Client: The target is an antibiotic biosynthesis monooxygenase from an uncultured delta proteobacterium, and the binder is a nanobody.

Target sequence: MLAVSVLIEVYPEFIEQFMKAALRHANNTCAKEEGCLGFAVHRHENDPNRFFFYETYRSRKDFDDVHKVAPYLAEYNTLTAPWTKSKEILVWDGVSPDQKT

Starting nanobody: QVQLVESGGGSVQAGGSLRLSCAASGYTSSISTLGWFRQAPGKEREGVAALFLSVGSTYYADSVKGRFTVSLDNAKNTVYLQMNSLKPEDTALYYCAAEVERRRGYRGVIYEYYWGQGTQVTVSA

Computed backbone of the complex, before any changes:
Amino acid sequence: MLAVSVLIEVYPEFIEQFMKAALRHANNTCAKEEGCLGFAVHRHENDPNRFFFYETYRSRKDFDDVHKVAPYLAEYNTLTAPWTKSKEILVWDGVSPDQKT
Amino acid sequence: QVQLVESGGGSVQAGGSLRLSCAASGYTSSISTLGWFRQAPGKEREGVAALFLSVGSTYYADSVKGRFTVSLDNAKNTVYLQMNSLKPEDTALYYCAAEVERRRGYRGVIYEYYWGQGTQVTVSA
């Protein structure tokens, strides 16, 4: 199991559009990708410009070879680029819970 | 530090063609995405076309599919937008953008965005 954390800062005038696009993107990802185990969208408790995505994938291959090349990811990235001040992506190996498949 | 300079804008009648260029300079080896965006008067900036360099894929907005083509000359660090069958609704300020990838030790990968100053495209009926 693979986890991906995305920290995103948006420009304040685009918060509403970004939120709508992010929620649609989260739904698309897990609806279309068998390897998407979860895609949770969070807003910072105090800074409305900051978001946190917690994404989980069945494997590195499901992230690299399916998610990263998906046309709806390209559409989402292109749509949101003018709204985005910066983003930070970290990839994490799943340690717990134990993955038995 | 990436600098982007657009050129090739101008006025053309509907049905015509233009080719936009965007020359990238500076730390261009860290660019992960090159794209074209546009902003018409009174509208929000929107994506037109993009090259996602790490995965080798392209994006086109539905409104330009089949009419516009994005391409890259790696040797010149120049991205092009070939615009055919132009319509009055394509009138906008066209921006080149770069997504730049920066590794920050254990903090993972940071993506920063650089924008050109824009080149005007005007399509008259």

What is the site like?

Consultant: It combines a helical surface, including target A74, T78 and P82, with a strand running from K85 to L90. Numbering is sequential along each chain, with no antibody scheme. Every structure and outcome here comes from computation, and none from a laboratory measurement.

Client: The first round changes the binder's F to I at position 52, in CDR2. The phenylalanine rests against target A74 and N77. What happens?

Consultant: Predicted affinity decreases sharply against the reference, meaning the best design so far, here the starting one. No reliable pose emerges, so the new contacts are unknown. A branched side chain may be unable to cover the helix as the flat ring does.

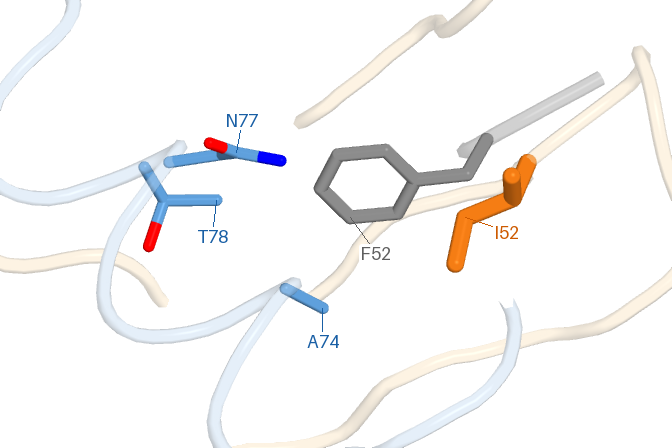
F to I at position 52, with the old side chain gray, the new one orange, and target A74, N77 and T78 blue. Each close-up shows one of several predicted models, with close polar atoms joined by dashes; the text counts only contacts that most of the models share.

Client: What about Y to H at position 59? This CDR2 tyrosine lies against target A74, E75 and T78.

Consultant: There is a large decrease in predicted affinity, and the binder cannot be placed with confidence. Histidine is aromatic too, but perhaps too small and polar for this patch.

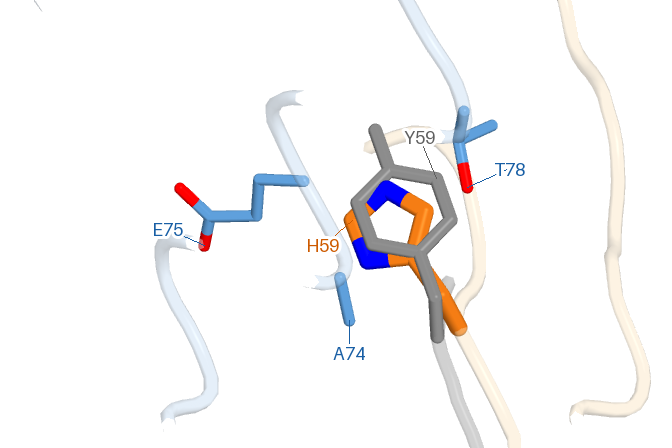
Y to H at position 59, with target A74, E75 and T78.

Client: Next is E to H at position 112, in CDR3, where the glutamate has no stable contact with the target.

Consultant: Predicted affinity increases, and this becomes the reference. H112 only grazes target K85 and S86, which explains little. Removing a negative charge near the strand that carries target E88 might contribute.

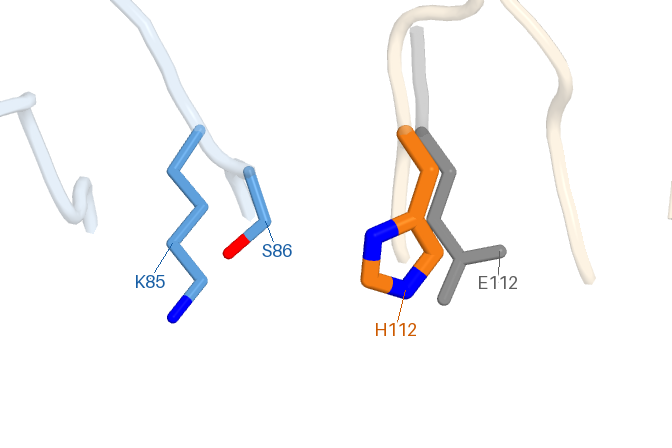
E to H at position 112, beside target K85 and S86.

Client: And R to Y at position 104? This CDR3 arginine forms a salt bridge with target E88.

Consultant: The mutation decreases predicted affinity, so R104 stays. Tyrosine still leans on E88, but neutral packing probably cannot replace the attraction between opposite charges.

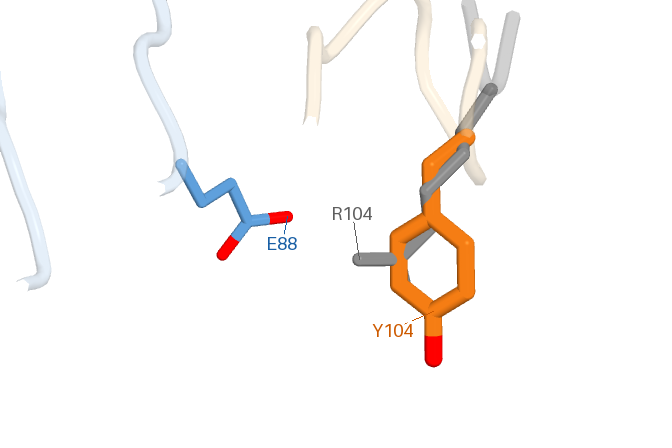
R to Y at position 104, with target E88.

Client: Also in CDR3, what does R to G at position 107 do? The arginine just brushes target E88 and L90.

Consultant: It increases predicted affinity and joins H112 in the reference. G107 keeps only a faint contact with L90, but binder Y106 now packs against target E88 and hydrogen bonds to it. Glycine's small size and backbone freedom may let its neighbor settle onto the strand.

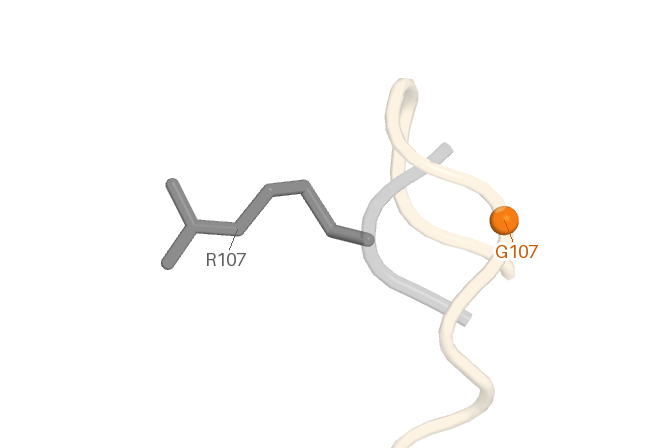
R to G at position 107, with the old binder laid onto the new pose and no target residue close enough to draw.

Client: How about Y to N at position 59, replacing the ring that covers target A74, E75 and T78?

Consultant: Predicted affinity decreases steeply. Asparagine reaches A74 and E75 but misses T78, and binder V55 loses its contact with target K68. That suggests the larger ring also helps seat the rest of CDR2.

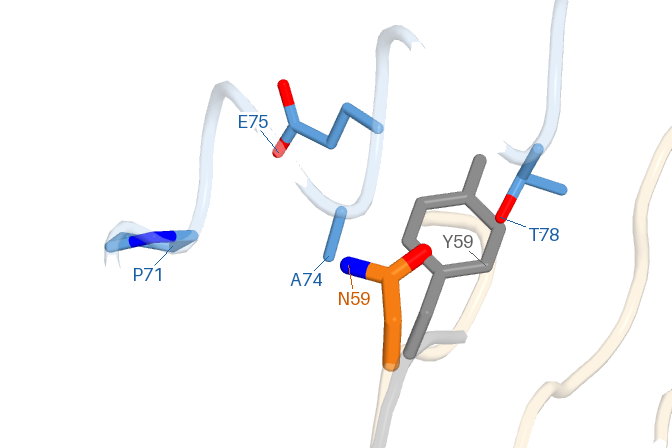
Y to N at position 59, among target P71, A74, E75 and T78.

Client: Now Y to F at position 106, in CDR3. The tyrosine hydrogen bonds to target E88 and sits against both E88 and L90.

Consultant: A decrease in predicted affinity follows. Phenylalanine loses E88 and only skims L90. Since the two side chains differ by just a hydroxyl, the hydrogen bond probably holds the ring in place.

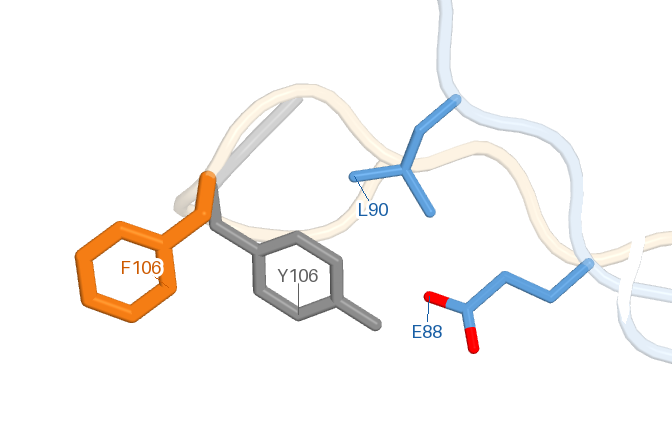
Y to F at position 106, with target E88 and L90.

Client: What if that tyrosine, with its contacts to target E88 and L90, changes from Y to R at position 106?

Consultant: Predicted affinity decreases here too, and Y106 stays. Arginine could in principle pair with E88, yet it finds no lasting contact. A complementary charge seems to need the right geometry as well.

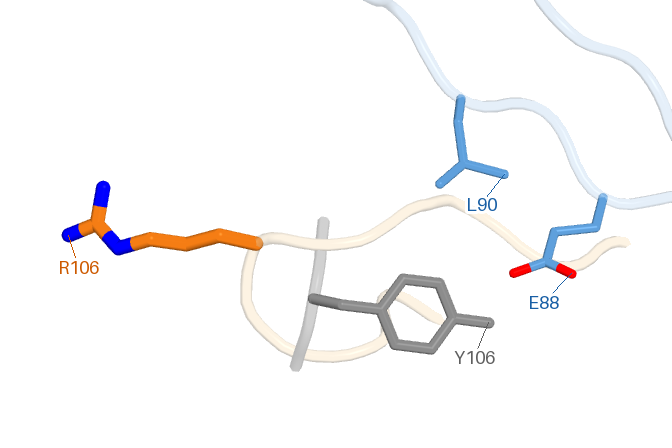
Y to R at position 106, near target E88 and L90.

Client: The next mutation is E to M at position 99. This CDR3 glutamate makes a salt bridge with target K87.

Consultant: That decreases predicted affinity. Methionine hardly reaches K87, and although binder R45 gains a contact with target P82, this apparently does not make up for the lost charge pair.

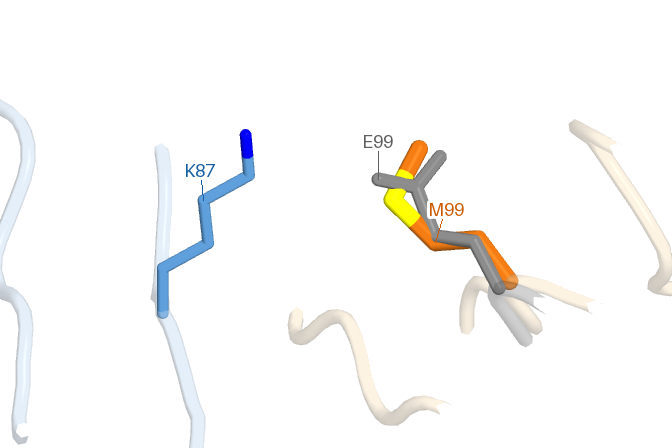
E to M at position 99, with target K87.

Client: And V to I at position 109, where the CDR3 backbone hydrogen bonds to the backbone of target I89?

Consultant: Predicted affinity is essentially unchanged, so the reference keeps valine. Isoleucine makes the same bond, and because it involves main-chain atoms, a similar side chain likely matters little.

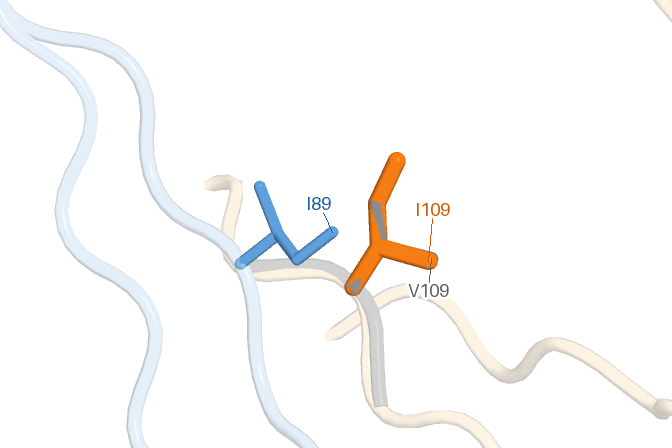
V to I at position 109, beside target I89.

Client: Back in CDR2, what comes of Y to I at position 59, where tyrosine meets target A74, E75 and T78?

Consultant: Predicted affinity decreases greatly, with no dependable pose to inspect. Hydrophobic character alone appears insufficient, perhaps because isoleucine lacks the ring's reach and flat face.

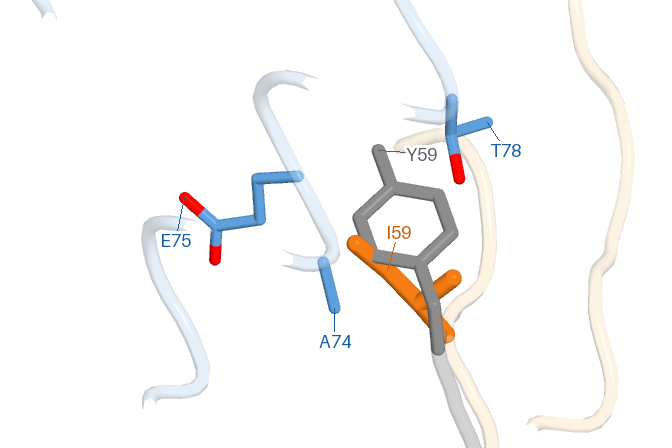
Y to I at position 59, facing target A74, E75 and T78.

Client: Consider Y to F at position 113. This CDR3 tyrosine nestles against target A81 and T84.

Consultant: The decrease in predicted affinity is large. Phenylalanine retains A81 but loses T84. The hydroxyl may help the side chain reach that loop residue, though no hydrogen bond is evident and the contacts do not fully explain the size of the effect.

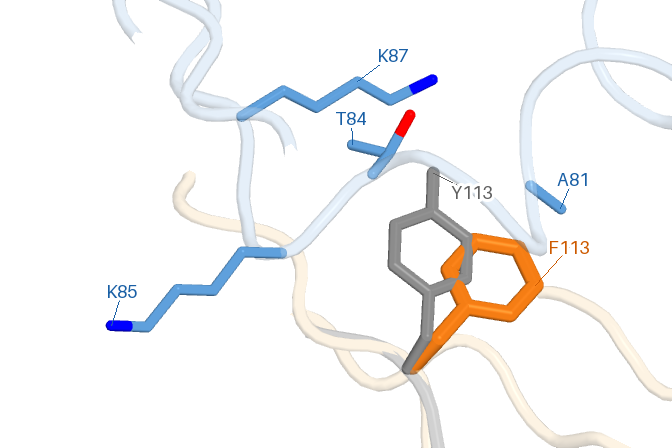
Y to F at position 113, with target A81, T84, K85 and K87.

Client: What about Y to D at position 59, again starting from the ring on target A74, E75 and T78?

Consultant: Predicted affinity decreases sharply, and the binder's placement is uncertain. Aspartate removes the ring and would bring a negative charge near E75, both plausible penalties.

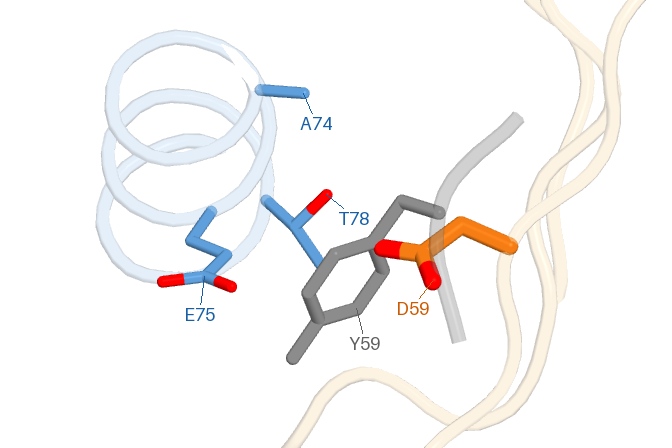
Y to D at position 59, alongside target A74, E75 and T78.

Client: And Y to Q at position 59, with those same tyrosine contacts?

Consultant: Again predicted affinity shows a large decrease, without a trustworthy pose. Glutamine is neutral and longer than aspartate, so the missing tyrosine ring looks like the shared problem.

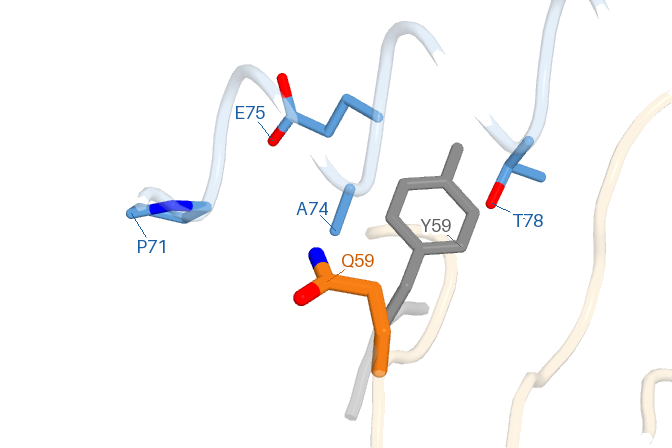
Y to Q at position 59, with target P71, A74, E75 and T78.

Client: This round makes F to S at position 52, the CDR2 residue touching target A74 and N77. How does it fare?

Consultant: Predicted affinity decreases steeply. Serine makes no consistent contact, binder V55 leaves target K68, and binder E99 loses its salt bridge to target K87. F52 may therefore steady the binder across both helix and strand.

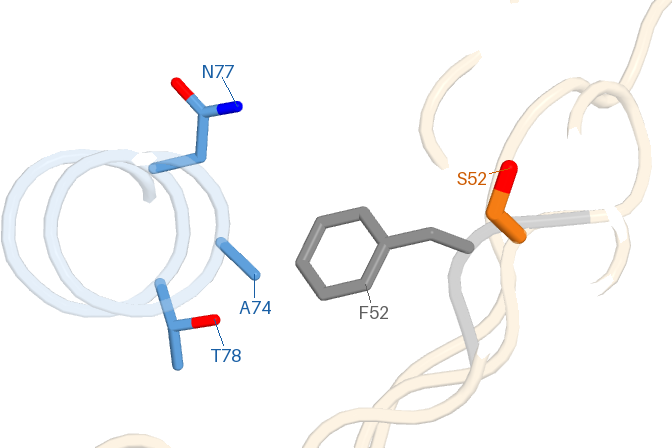
F to S at position 52, near target A74, N77 and T78.

Client: In CDR1 there is T to A at position 33. The threonine has no persistent contact with the target.

Consultant: Predicted affinity increases, and A33 is carried forward with G107 and H112. Alanine makes no steady contact either, and binder framework residue F37 loses its contact with target A81, so the contacts do not explain the gain. An indirect effect on loop shape is possible.

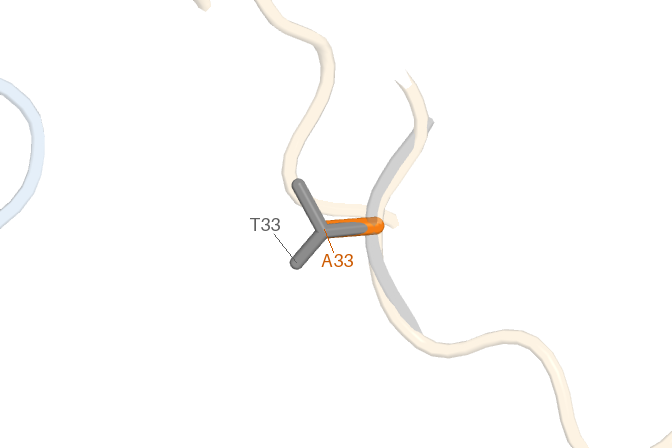
T to A at position 33, with no target residue near enough to show.

Client: What does H to Y at position 112 do? The CDR3 histidine lightly touches target K85 and S86.

Consultant: Predicted affinity stays about level, and H112 remains in the reference. Tyrosine sits more firmly on S86 but gives up K85, suggesting that extra packing here counts for little.

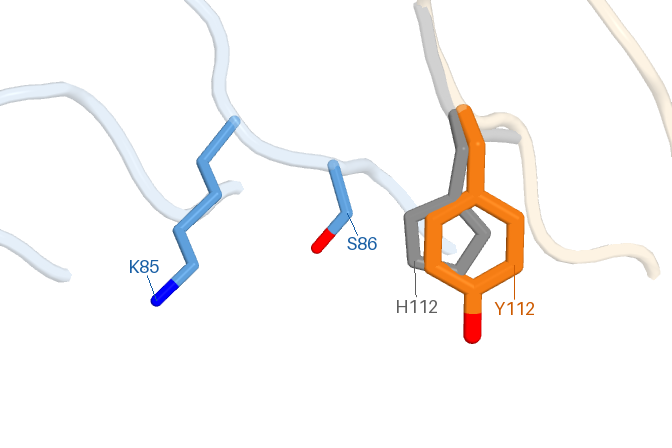
H to Y at position 112, with target K85 and S86.

Client: Next door is Y to I at position 113, replacing the tyrosine on target A81 and T84.

Consultant: This decreases predicted affinity. Isoleucine holds A81, and binder F37 regains its contact there, but T84 is lost, as it is with phenylalanine. Reaching T84 seems to be part of the tyrosine's value.

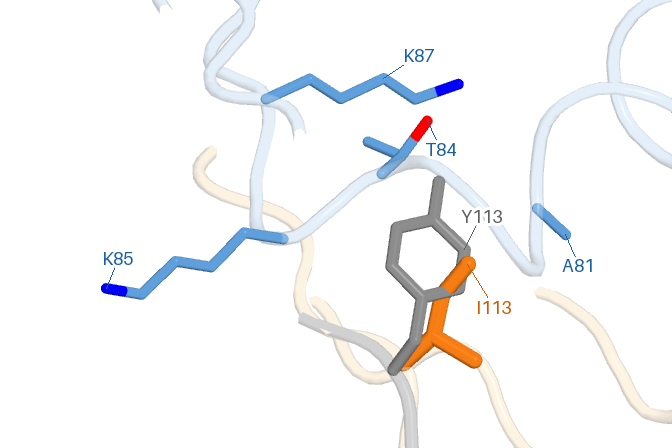
Y to I at position 113, among target A81, T84, K85 and K87.

Client: And Y to A at position 113, from the same contacts with target A81 and T84?

Consultant: Predicted affinity decreases. Alanine loses both, while in the framework, binder F37 picks up A81 and binder E44 hydrogen bonds to target Q17. Those gains may cushion the loss, though comparison with the larger drop for phenylalanine is loose because the reference has changed.

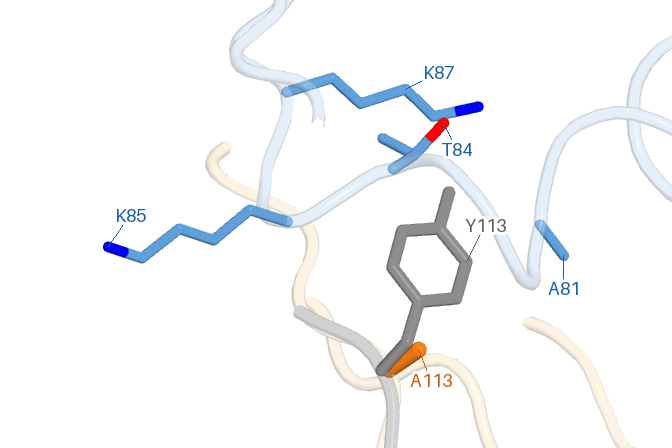
Y to A at position 113, with target A81, T84, K85 and K87.

Client: Which design comes out best overall?

Consultant: The one combining E to H at position 112, R to G at position 107 and T to A at position 33. Its predicted affinity increases greatly over the start, and its interface is modelled with confidence.

Final nanobody: QVQLVESGGGSVQAGGSLRLSCAASGYTSSISALGWFRQAPGKEREGVAALFLSVGSTYYADSVKGRFTVSLDNAKNTVYLQMNSLKPEDTALYYCAAEVERRRGYGGVIYHYYWGQGTQVTVSA

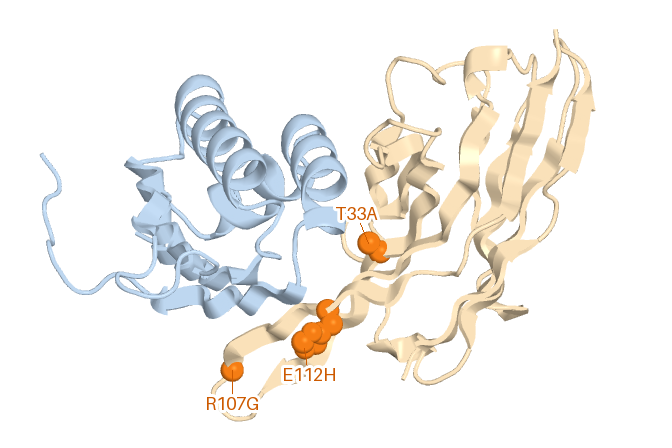
The whole final complex, with the target pale blue, the binder pale orange and the side chains that differ from the start as orange spheres.

Client: So what does this target want from a binder?

Consultant: The predictions favor large aromatic side chains over the helical surface: binder F52 on target A74 and N77, binder Y59 on target A74, E75 and T78, and binder Y113 spanning target A81 and the loop residue T84. The binder's framework adds F37 and W115 around target P82.

Along the strand, they favor backbone pairing of binder V109 and Y111 with target I89 and K87, plus a tyrosine at 106 to hydrogen bond with target E88. Binder E99 and R104 are preferred to the neutral replacements tried, although their salt bridges are not among the final design's main contacts. Small residues suit binder positions 33 and 107, probably indirectly, while 109 accepts valine or isoleucine and 112 accepts histidine or tyrosine.

The predictions argue against shrinking the rings at 52, 59 and 113, or removing the hydroxyls at 106 and 113. Every gain in predicted affinity comes from a position with little or no direct contact, so they favor preserving the aromatic anchors and adjusting the residues around them.